Q: The target is a PemK-like plasmid maintenance toxin from Bradyrhizobium: MFIPDEPQAGMVLSYSFLWKHEQERGETSGRKDRPSLVVLIKTGIGPGRLVYVVPITHAAPSMGDVSKLGIPLSIKQRLGLDDDRSWVDVSEYNAFVWPGLDLRPVRGPAGQRGPSEQTCLYGYVPGKYLAKIREALNLYRLSQKPNVTLR

The starting design is a 70-residue minibinder: NKKDDLDLFLRFLRVLNFLMKIVKSEENFRKVKKMKEIVIKDYKSGLIEKMDDEYDAFMKEISKSIFFDQ

The predicted pose of the binder on its target:
């Protein structure tokens, strides 16, 4: 499976995302692969890169929910995602040292058909969209603490 | 497309309603309420790019003011 040598903010990865409620039930891996957006990369004293991803979901926001930002159809089409409405959820992160153990092949014709080399990378969101996601993260922190699951 | 425009508009309303509940000062409450009126007017007029630009500028400025309310 192809994995980029360097992580970049704005990457959308096929990732075994572990939700807080799954971890609380004692699960150690996500039940399904899902598109996950790289929102932050921290470098420490050492050579590792700590990557923070947020999940992409079809679960619509409820009234009063400020944790979710919709994904425009044009971005979804560029990433090769389905045409169903999707949101980025900034209330939950998974954090891991790149590349970790939870990257998965993308789903779809390129990842499941023919002799083509599989990749974990769906693509990149535009910089303007990533800036909106970062604003949503900052806004959410005014009232709540996001959940961070270390992988 | 029109579904994406609606999603953006509804997102902005959810955030502005949230801010009206949490801001501490009457001045900030009036600013947020006024921004909500602007967002509704721009959306109804089909001025989606204008709505988006005005909202983004407002959010940058109100974040500074909210920190001073603490």
């Amino acid at each position: 499976m192809f994995i980029p040598d360097e992580p970049q903010a704005g990457m959308v990865l096929s990732y075994s995302f572990l939700w807080k409620h799954e971890q609380e039930r004692g699960e150690t891996s996500g039940r399904k692969d899902r598109p996950s957006l790289v929102v932050l990369i921290k470098t420490g004293i050492g050579p590792g890169r700590l990557v923070y991803v947020v999940p992409i979901t079809h679960a619509a926001p409820s009234m009063g929910d400020v944790s979710k930002l919709g994904i425009p159809l044009s971005i979804k089409q560029r990433l090769g995602l389905d045409d169903d409405r999707s949101w980025v959820d900034v209330s939950e992160y998974n954090a891991f040292v790149w590349p970790g153990l939870d990257l998965r092949p993308v789903r779809g014709p390129a990842g499941q058909r023919g002799p083509s080399e599989q990749t974990c990378l769906y693509g990149y969101v535009p910089g303007k969209y990533l800036a909106k996601i970062r604003e949503a993260l900052n806004l959410y922190r005014l009232s709540q603490k996001p959940n961070v699951t270390l992988r | 497309n029109k579904k994406d425009d609606l999603d953006l508009f509804l997102r902005f309303l959810r955030v502005l309603n949230f801010l009206m509940k949490i801001v501490k000062s009457e001045e900030n409450f009036r600013k947020v309420k006024k921004m909500k009126e602007i967002v509704i007017k721009d959306y109804k007029s089909g001025l989606i790019e204008k709505m988006d630009d005005e909202y983004d500028a407002f959010m940058k400025e109100i974040s500074k003011s909210i920190f001073f309310d603490q």

Where do they meet?

A: All structures and binding outcomes here come from computation, not measurement. Binder helix 1 runs along target residues P61 to L73 and nearby R85, and reaches a target helix carrying L139, L142 and S143. Binder helix 3 faces that same helix, from K128 to L142.

Q: Is the binder mutant D7E/D52S predicted to sacrifice binding strength?

A: Yes, predicted strength falls sharply. Binder D7 forms a salt bridge with target R85, and binder D52 with target K128 and K132. Glutamate lengthens one acid and serine removes the other, but the mutant has no reliable pose to show which matters.

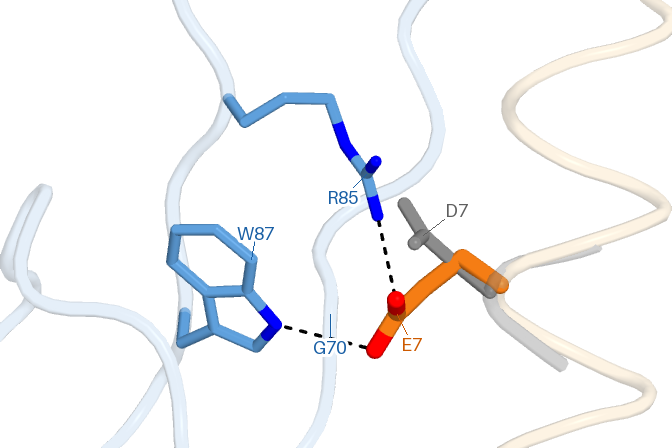
D7E beside target R85 and W87, with the old side chain gray, the new one orange and target residues blue. Throughout, dashed lines are the polar contacts of just the one model drawn; only those that persist from model to model count as bonds in the text.

Q: True or false: N1A/R11K and the starting design are expected to bind about equally?

A: False; predicted binding is far worse. Binder N1 only grazes target L73, whereas binder R11 hydrogen-bonds to the target backbone at V66 and K68 and rests on L69. Lysine may not reproduce those bonds, but the mutant's placement is uncertain and neither replacement is isolated.

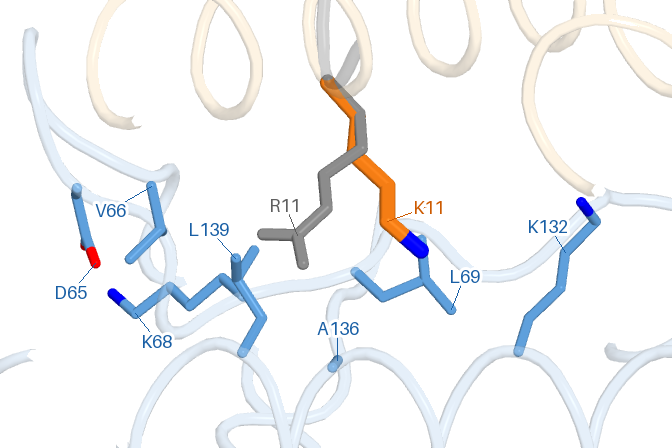
R11K, overlaid on the earlier design's pose, near target V66, K68 and L69.

Q: Does R14H enhance predicted binding?

A: No, it reduces predicted binding. Binder R14 lies against target P61 and hydrogen-bonds to the backbone of target D65. Histidine is shorter and mostly uncharged, so it may suit this loop less well, though no dependable pose confirms that.

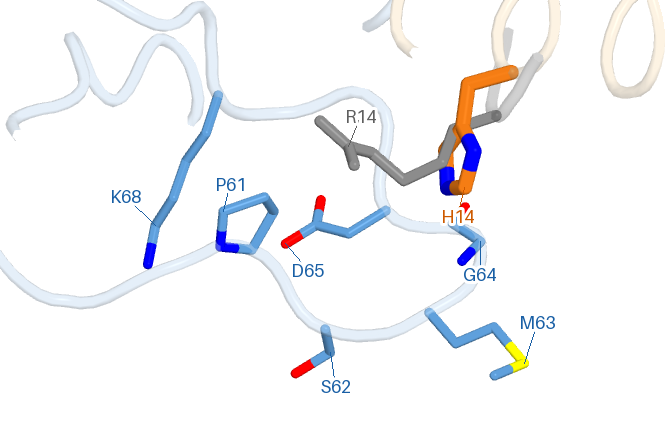
R14H beside target P61, G64 and D65.

Q: Does R11Y loosen the binder's modelled hold?

A: No, the modelled hold becomes far firmer, making this mutant the current lead. Tyrosine gives up arginine's backbone hydrogen bonds and packs against target K68 and L69. Binder R14 also gains packing against target G64 and D65 and a hydrogen bond to the K68 backbone, while binder I66 leaves target L142. The ring plausibly fits the strand better and lets R14 settle in.

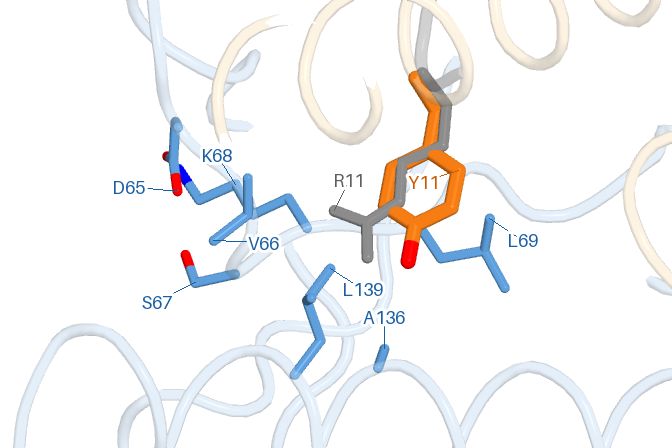
R11Y beside target V66, K68 and L69.

Q: Is adding D53A predicted to be favourable?

A: It is predicted to be neutral, and is not kept. Binder D53's salt bridge to target K128 disappears, suggesting it is dispensable. Meanwhile binder M59 gains a contact with target L139 and binder F18 loses one.

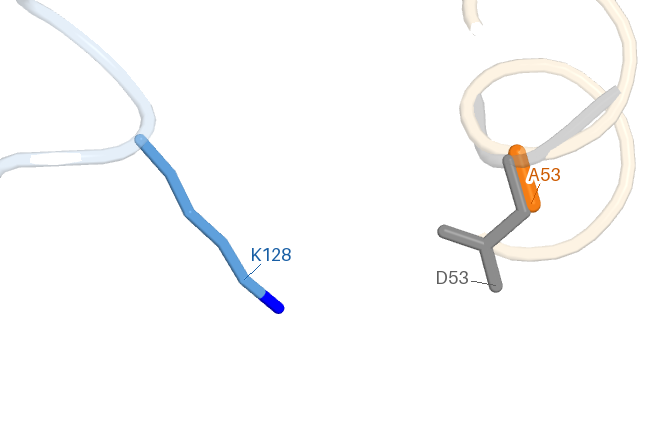
D53A beside target K128.

Q: Does Y11R/F12V sacrifice computed binding strength?

A: Yes, computed strength drops greatly. Arginine recovers its backbone bonds, but binder R14 loses its added contacts. Binder position 12 loses a faint touch on target K132, and binder Y55 gains a hydrogen bond to target E135. Undoing R11Y probably explains much of the drop, though F12V may contribute.

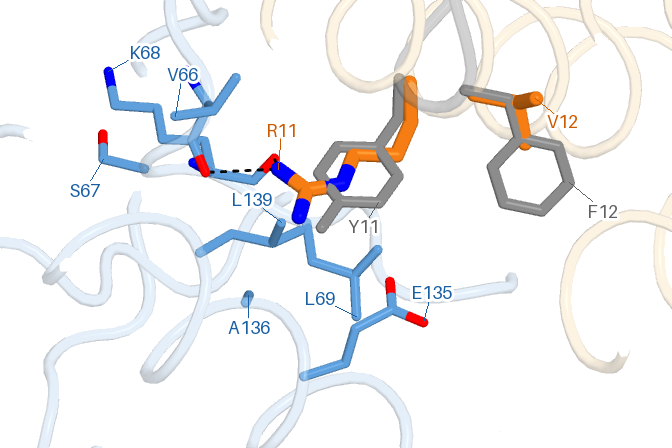
Y11R/F12V near target K68, L69, E135 and L139.

Q: True or false: Y11L and the current lead are predicted to bind about equally?

A: False; the mutant is predicted to bind far worse. Leucine still touches target L69 but no longer K68. Hydrophobicity alone seems insufficient without the reach and flat face of tyrosine.

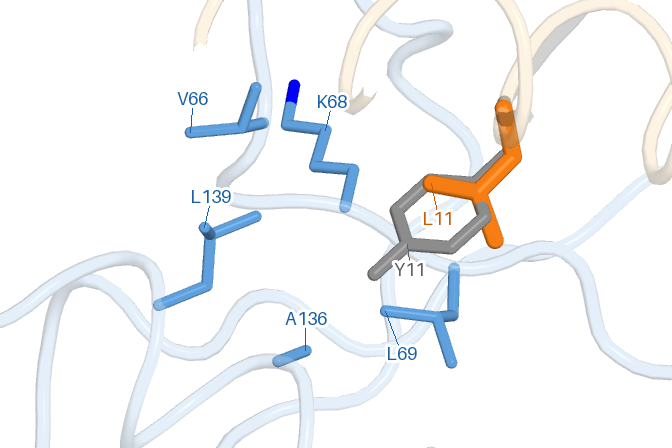
Y11L beside target K68 and L69.

Q: Is K3Q/S63Y expected to enhance binding?

A: No, expected binding is about the same, so the current lead stays. Binder Q3 packs against target R85, which lysine only brushed. Binder Y63 reaches target N138 and L142, where serine had no lasting contact, and binder I66 returns to L142. These extra contacts bring no clear gain.

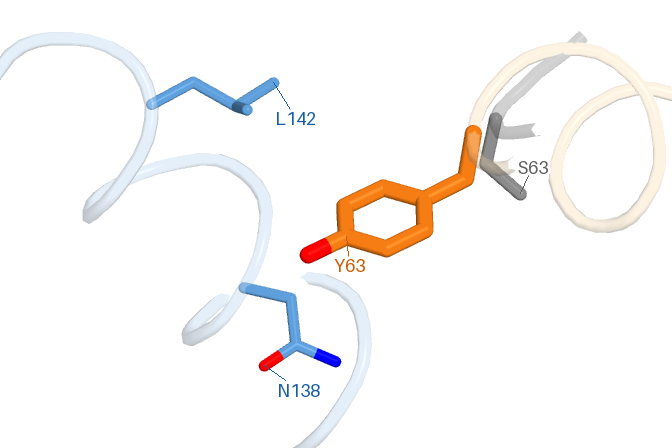
S63Y beside target N138 and L142.

Q: Does Y11E reduce the predicted hold?

A: Yes, the predicted hold is much weaker, and the mutant cannot be placed reliably. Target K68 might seem to invite an acid, but tyrosine's role there is packing. A charge beside the nonpolar target L69 is probably a poor substitute.

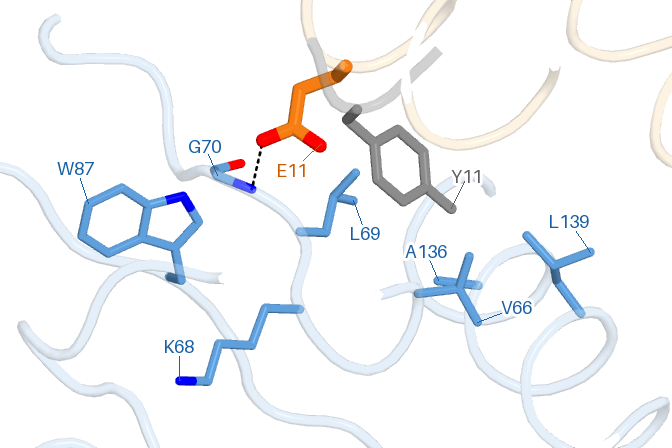
Y11E near target K68, L69 and W87.

Q: Is F18I/D52E favourable for modelled binding?

A: No, it is modelled as strongly unfavourable. Binder F18 spans target V66, L139, L142 and S143, while isoleucine reaches only V66. Binder E52 keeps the salt bridge to target K132 and packs against it. Lost aromatic coverage is a plausible cause, but the two effects cannot be separated.

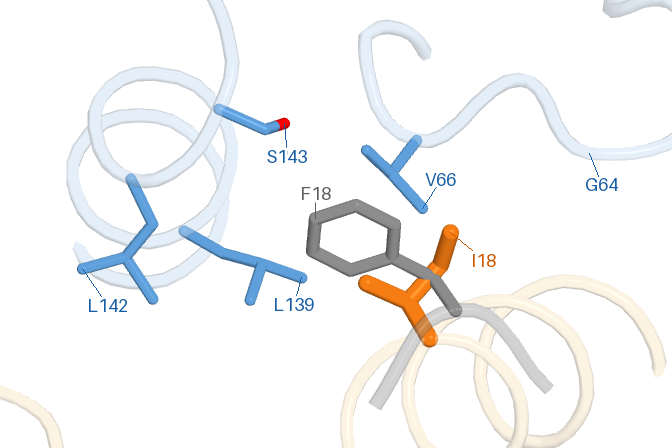
F18I near target V66, L139, L142 and S143.

Q: Does D7F sacrifice predicted strength?

A: Yes, predicted strength declines. Phenylalanine lies against target R85 but cannot form aspartate's salt bridge, suggesting that charge pairing is worth more here. Binder R14 also stops packing against target D65, and binder I66 takes over from binder F67 at target L142.

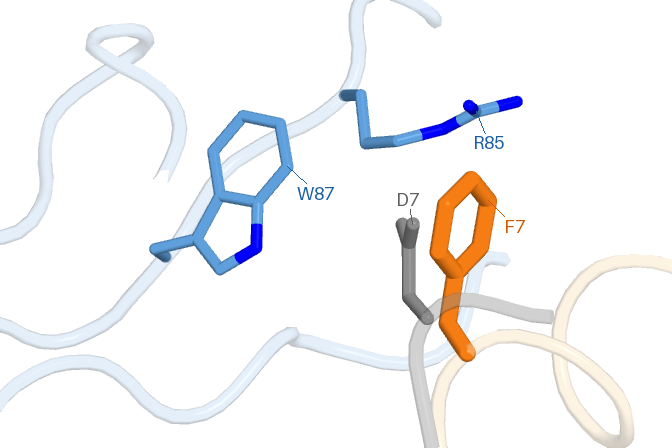
D7F beside target R85 and W87.

Q: True or false: with binder Y11 now present, R14H leaves computed binding about equal?

A: False; computed binding is again worse. Histidine touches target M63 and G64 and keeps the D65 backbone bond, but loses the K68 bond and the packing against P61 and D65. Binder F18 also leaves target L139, while binder K3 and D7 gain contacts with target R85 and W87, respectively. Arginine's length and multiple hydrogen-bond donors likely suit this loop.

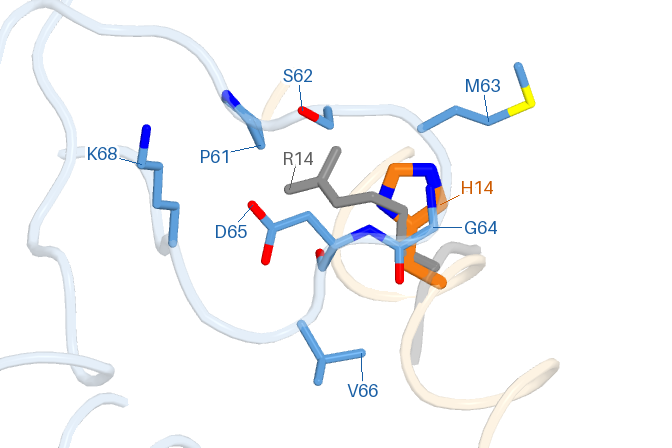
R14H near target P61, M63, G64, D65 and K68.

Q: Does S45N/F67K enhance modelled binding?

A: No, modelled binding is essentially unaltered, and neither replacement is kept. Binder position 45 makes no consistent target contact either way. Lysine gives up binder F67's contact with target L142, apparently at little cost.

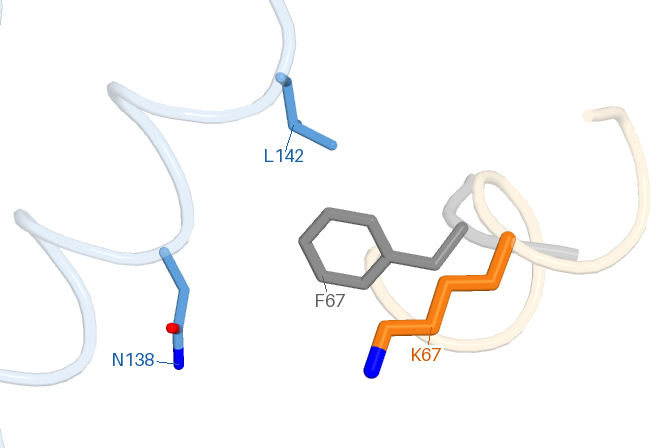
F67K near target N138 and L142.

Q: Is M59I/S63Y expected to loosen the hold?

A: No, the expected hold becomes firmer, and this becomes the current lead. Binder I59 keeps methionine's contact with target E135 and adds L139, while binder Y63 newly covers target N138 and L142. Binder I66 regains target L142 as binder F67 leaves it, and binder F18 leaves target L139. S63Y brought no gain alongside K3Q, so the benefit may come from isoleucine's nonpolar packing or from the pair together.

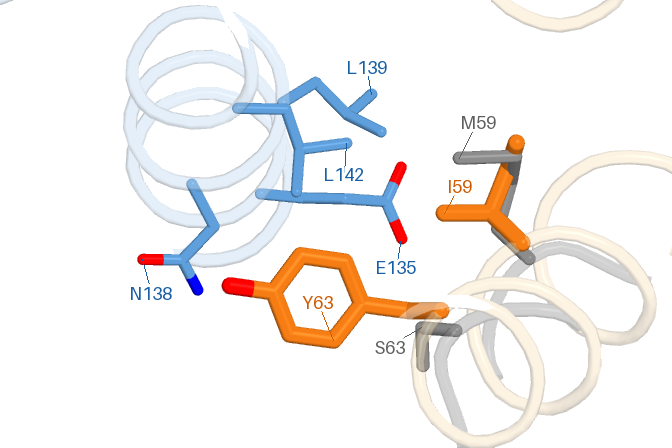
M59I/S63Y beside target E135, N138, L139 and L142.

Q: Is adding K3Q/D52E a favourable change in the predictions?

A: No, it is predicted to be unfavourable. Binder Q3 again leans on target R85, and binder E52 retains the bridge to target K132. Binder R14 and V15 lose contact with target G64 and V66, respectively, which may outweigh relief of the repulsion between binder D56 and target E135.

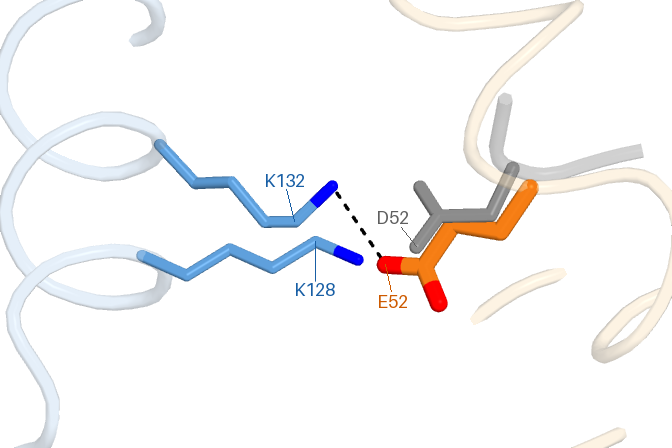
D52E near target K128 and K132.

Q: Does D4N/D7T sacrifice modelled strength?

A: Yes, modelled strength falls steeply, and no trustworthy pose emerges. In the current lead, binder D4 sits against target P72 and hydrogen-bonds to the L73 backbone, while binder D7 pairs with target R85. Removing both charges may unfasten this end of helix 1, though each one's share is unknown.

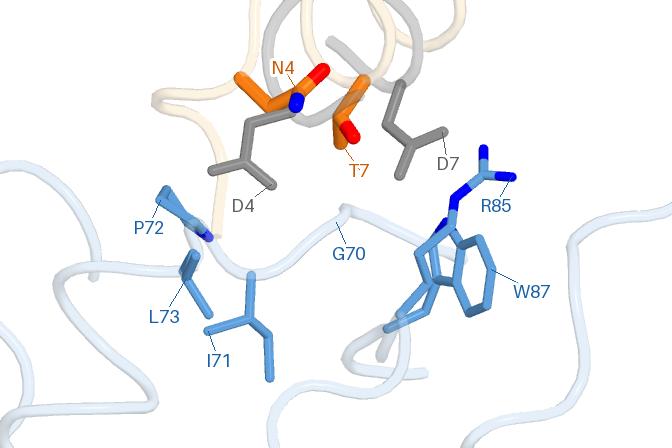
D4N/D7T, overlaid on the earlier design's pose, near target P72, L73 and R85.

Q: True or false: K3Q alone is predicted to bind about as well as the current lead?

A: True, predicted binding is about equal, so it is not kept. Glutamine makes fuller contact with target R85, and binder D52 adds a bridge to target K128. This points to D52E as the likely liability in K3Q/D52E, perhaps through its extra length.

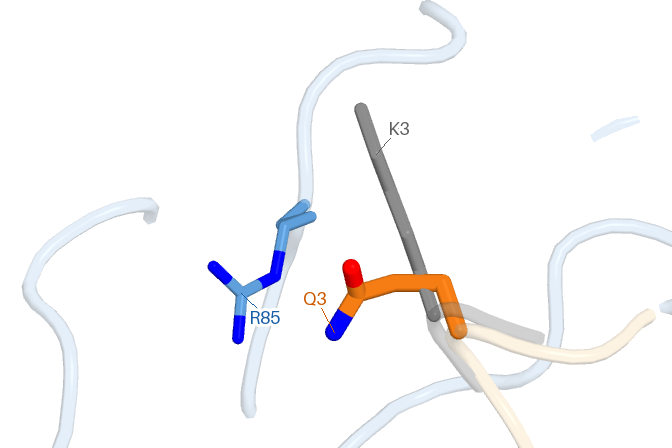
K3Q beside target R85.

Q: Does F18T/Y55W enhance computed binding?

A: No, it greatly reduces computed binding. Binder F18 covers target V66, L142 and S143, whereas the small, polar threonine only skims G64, V66 and S143. Binder W55 hydrogen-bonds to target E135, which tyrosine hardly touched, but binder V15 and I66 lose target V66 and L142, respectively. Both mutants lacking F18 fare badly, suggesting its ring matters, although each carries a second replacement.

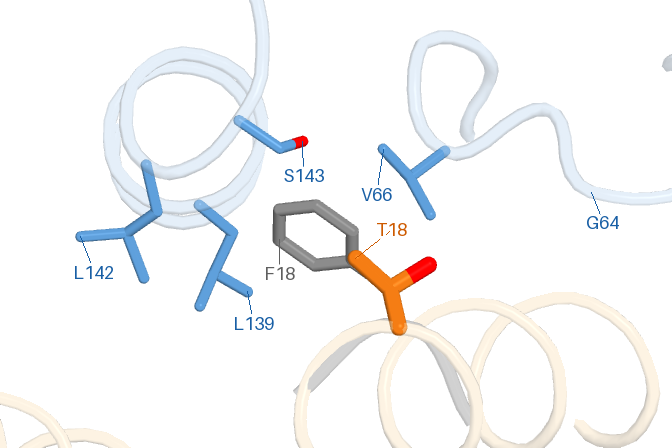
F18T near target G64, V66, L142 and S143.

Q: Which design is best overall?

A: R11Y/M59I/S63Y, which has a confidently modelled interface and is predicted to bind far better than the start: NKKDDLDLFLYFLRVLNFLMKIVKSEENFRKVKKMKEIVIKDYKSGLIEKMDDEYDAFIKEIYKSIFFDQ

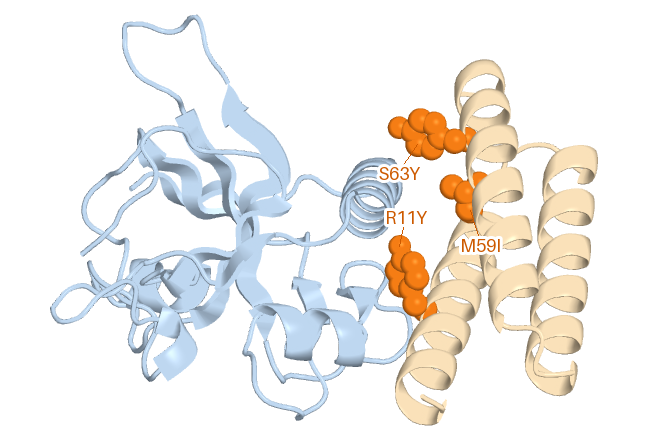
The whole final complex, with the target pale blue, the binder pale orange and the side chains changed by R11Y/M59I/S63Y as orange spheres.

Q: What does this target want from a binder?

A: The predictions favour tyrosine at binder position 11, against target K68 and L69, and arginine at binder position 14, bonding to the target backbone at D65 and K68. They also favour aspartate at binder position 7, opposite target R85.

With less certainty, because the evidence comes from paired replacements, they favour short acids at binder positions 4 and 52, an aromatic ring at 18, and binder I59 with Y63 along the target helix around L139 and L142.

In the binder, they argue against arginine, leucine or glutamate at 11, histidine at 14, phenylalanine at 7, and probably smaller side chains at 18 or glutamate at 52. Contacts made by binder positions 3, 53 and 67 appear to matter little.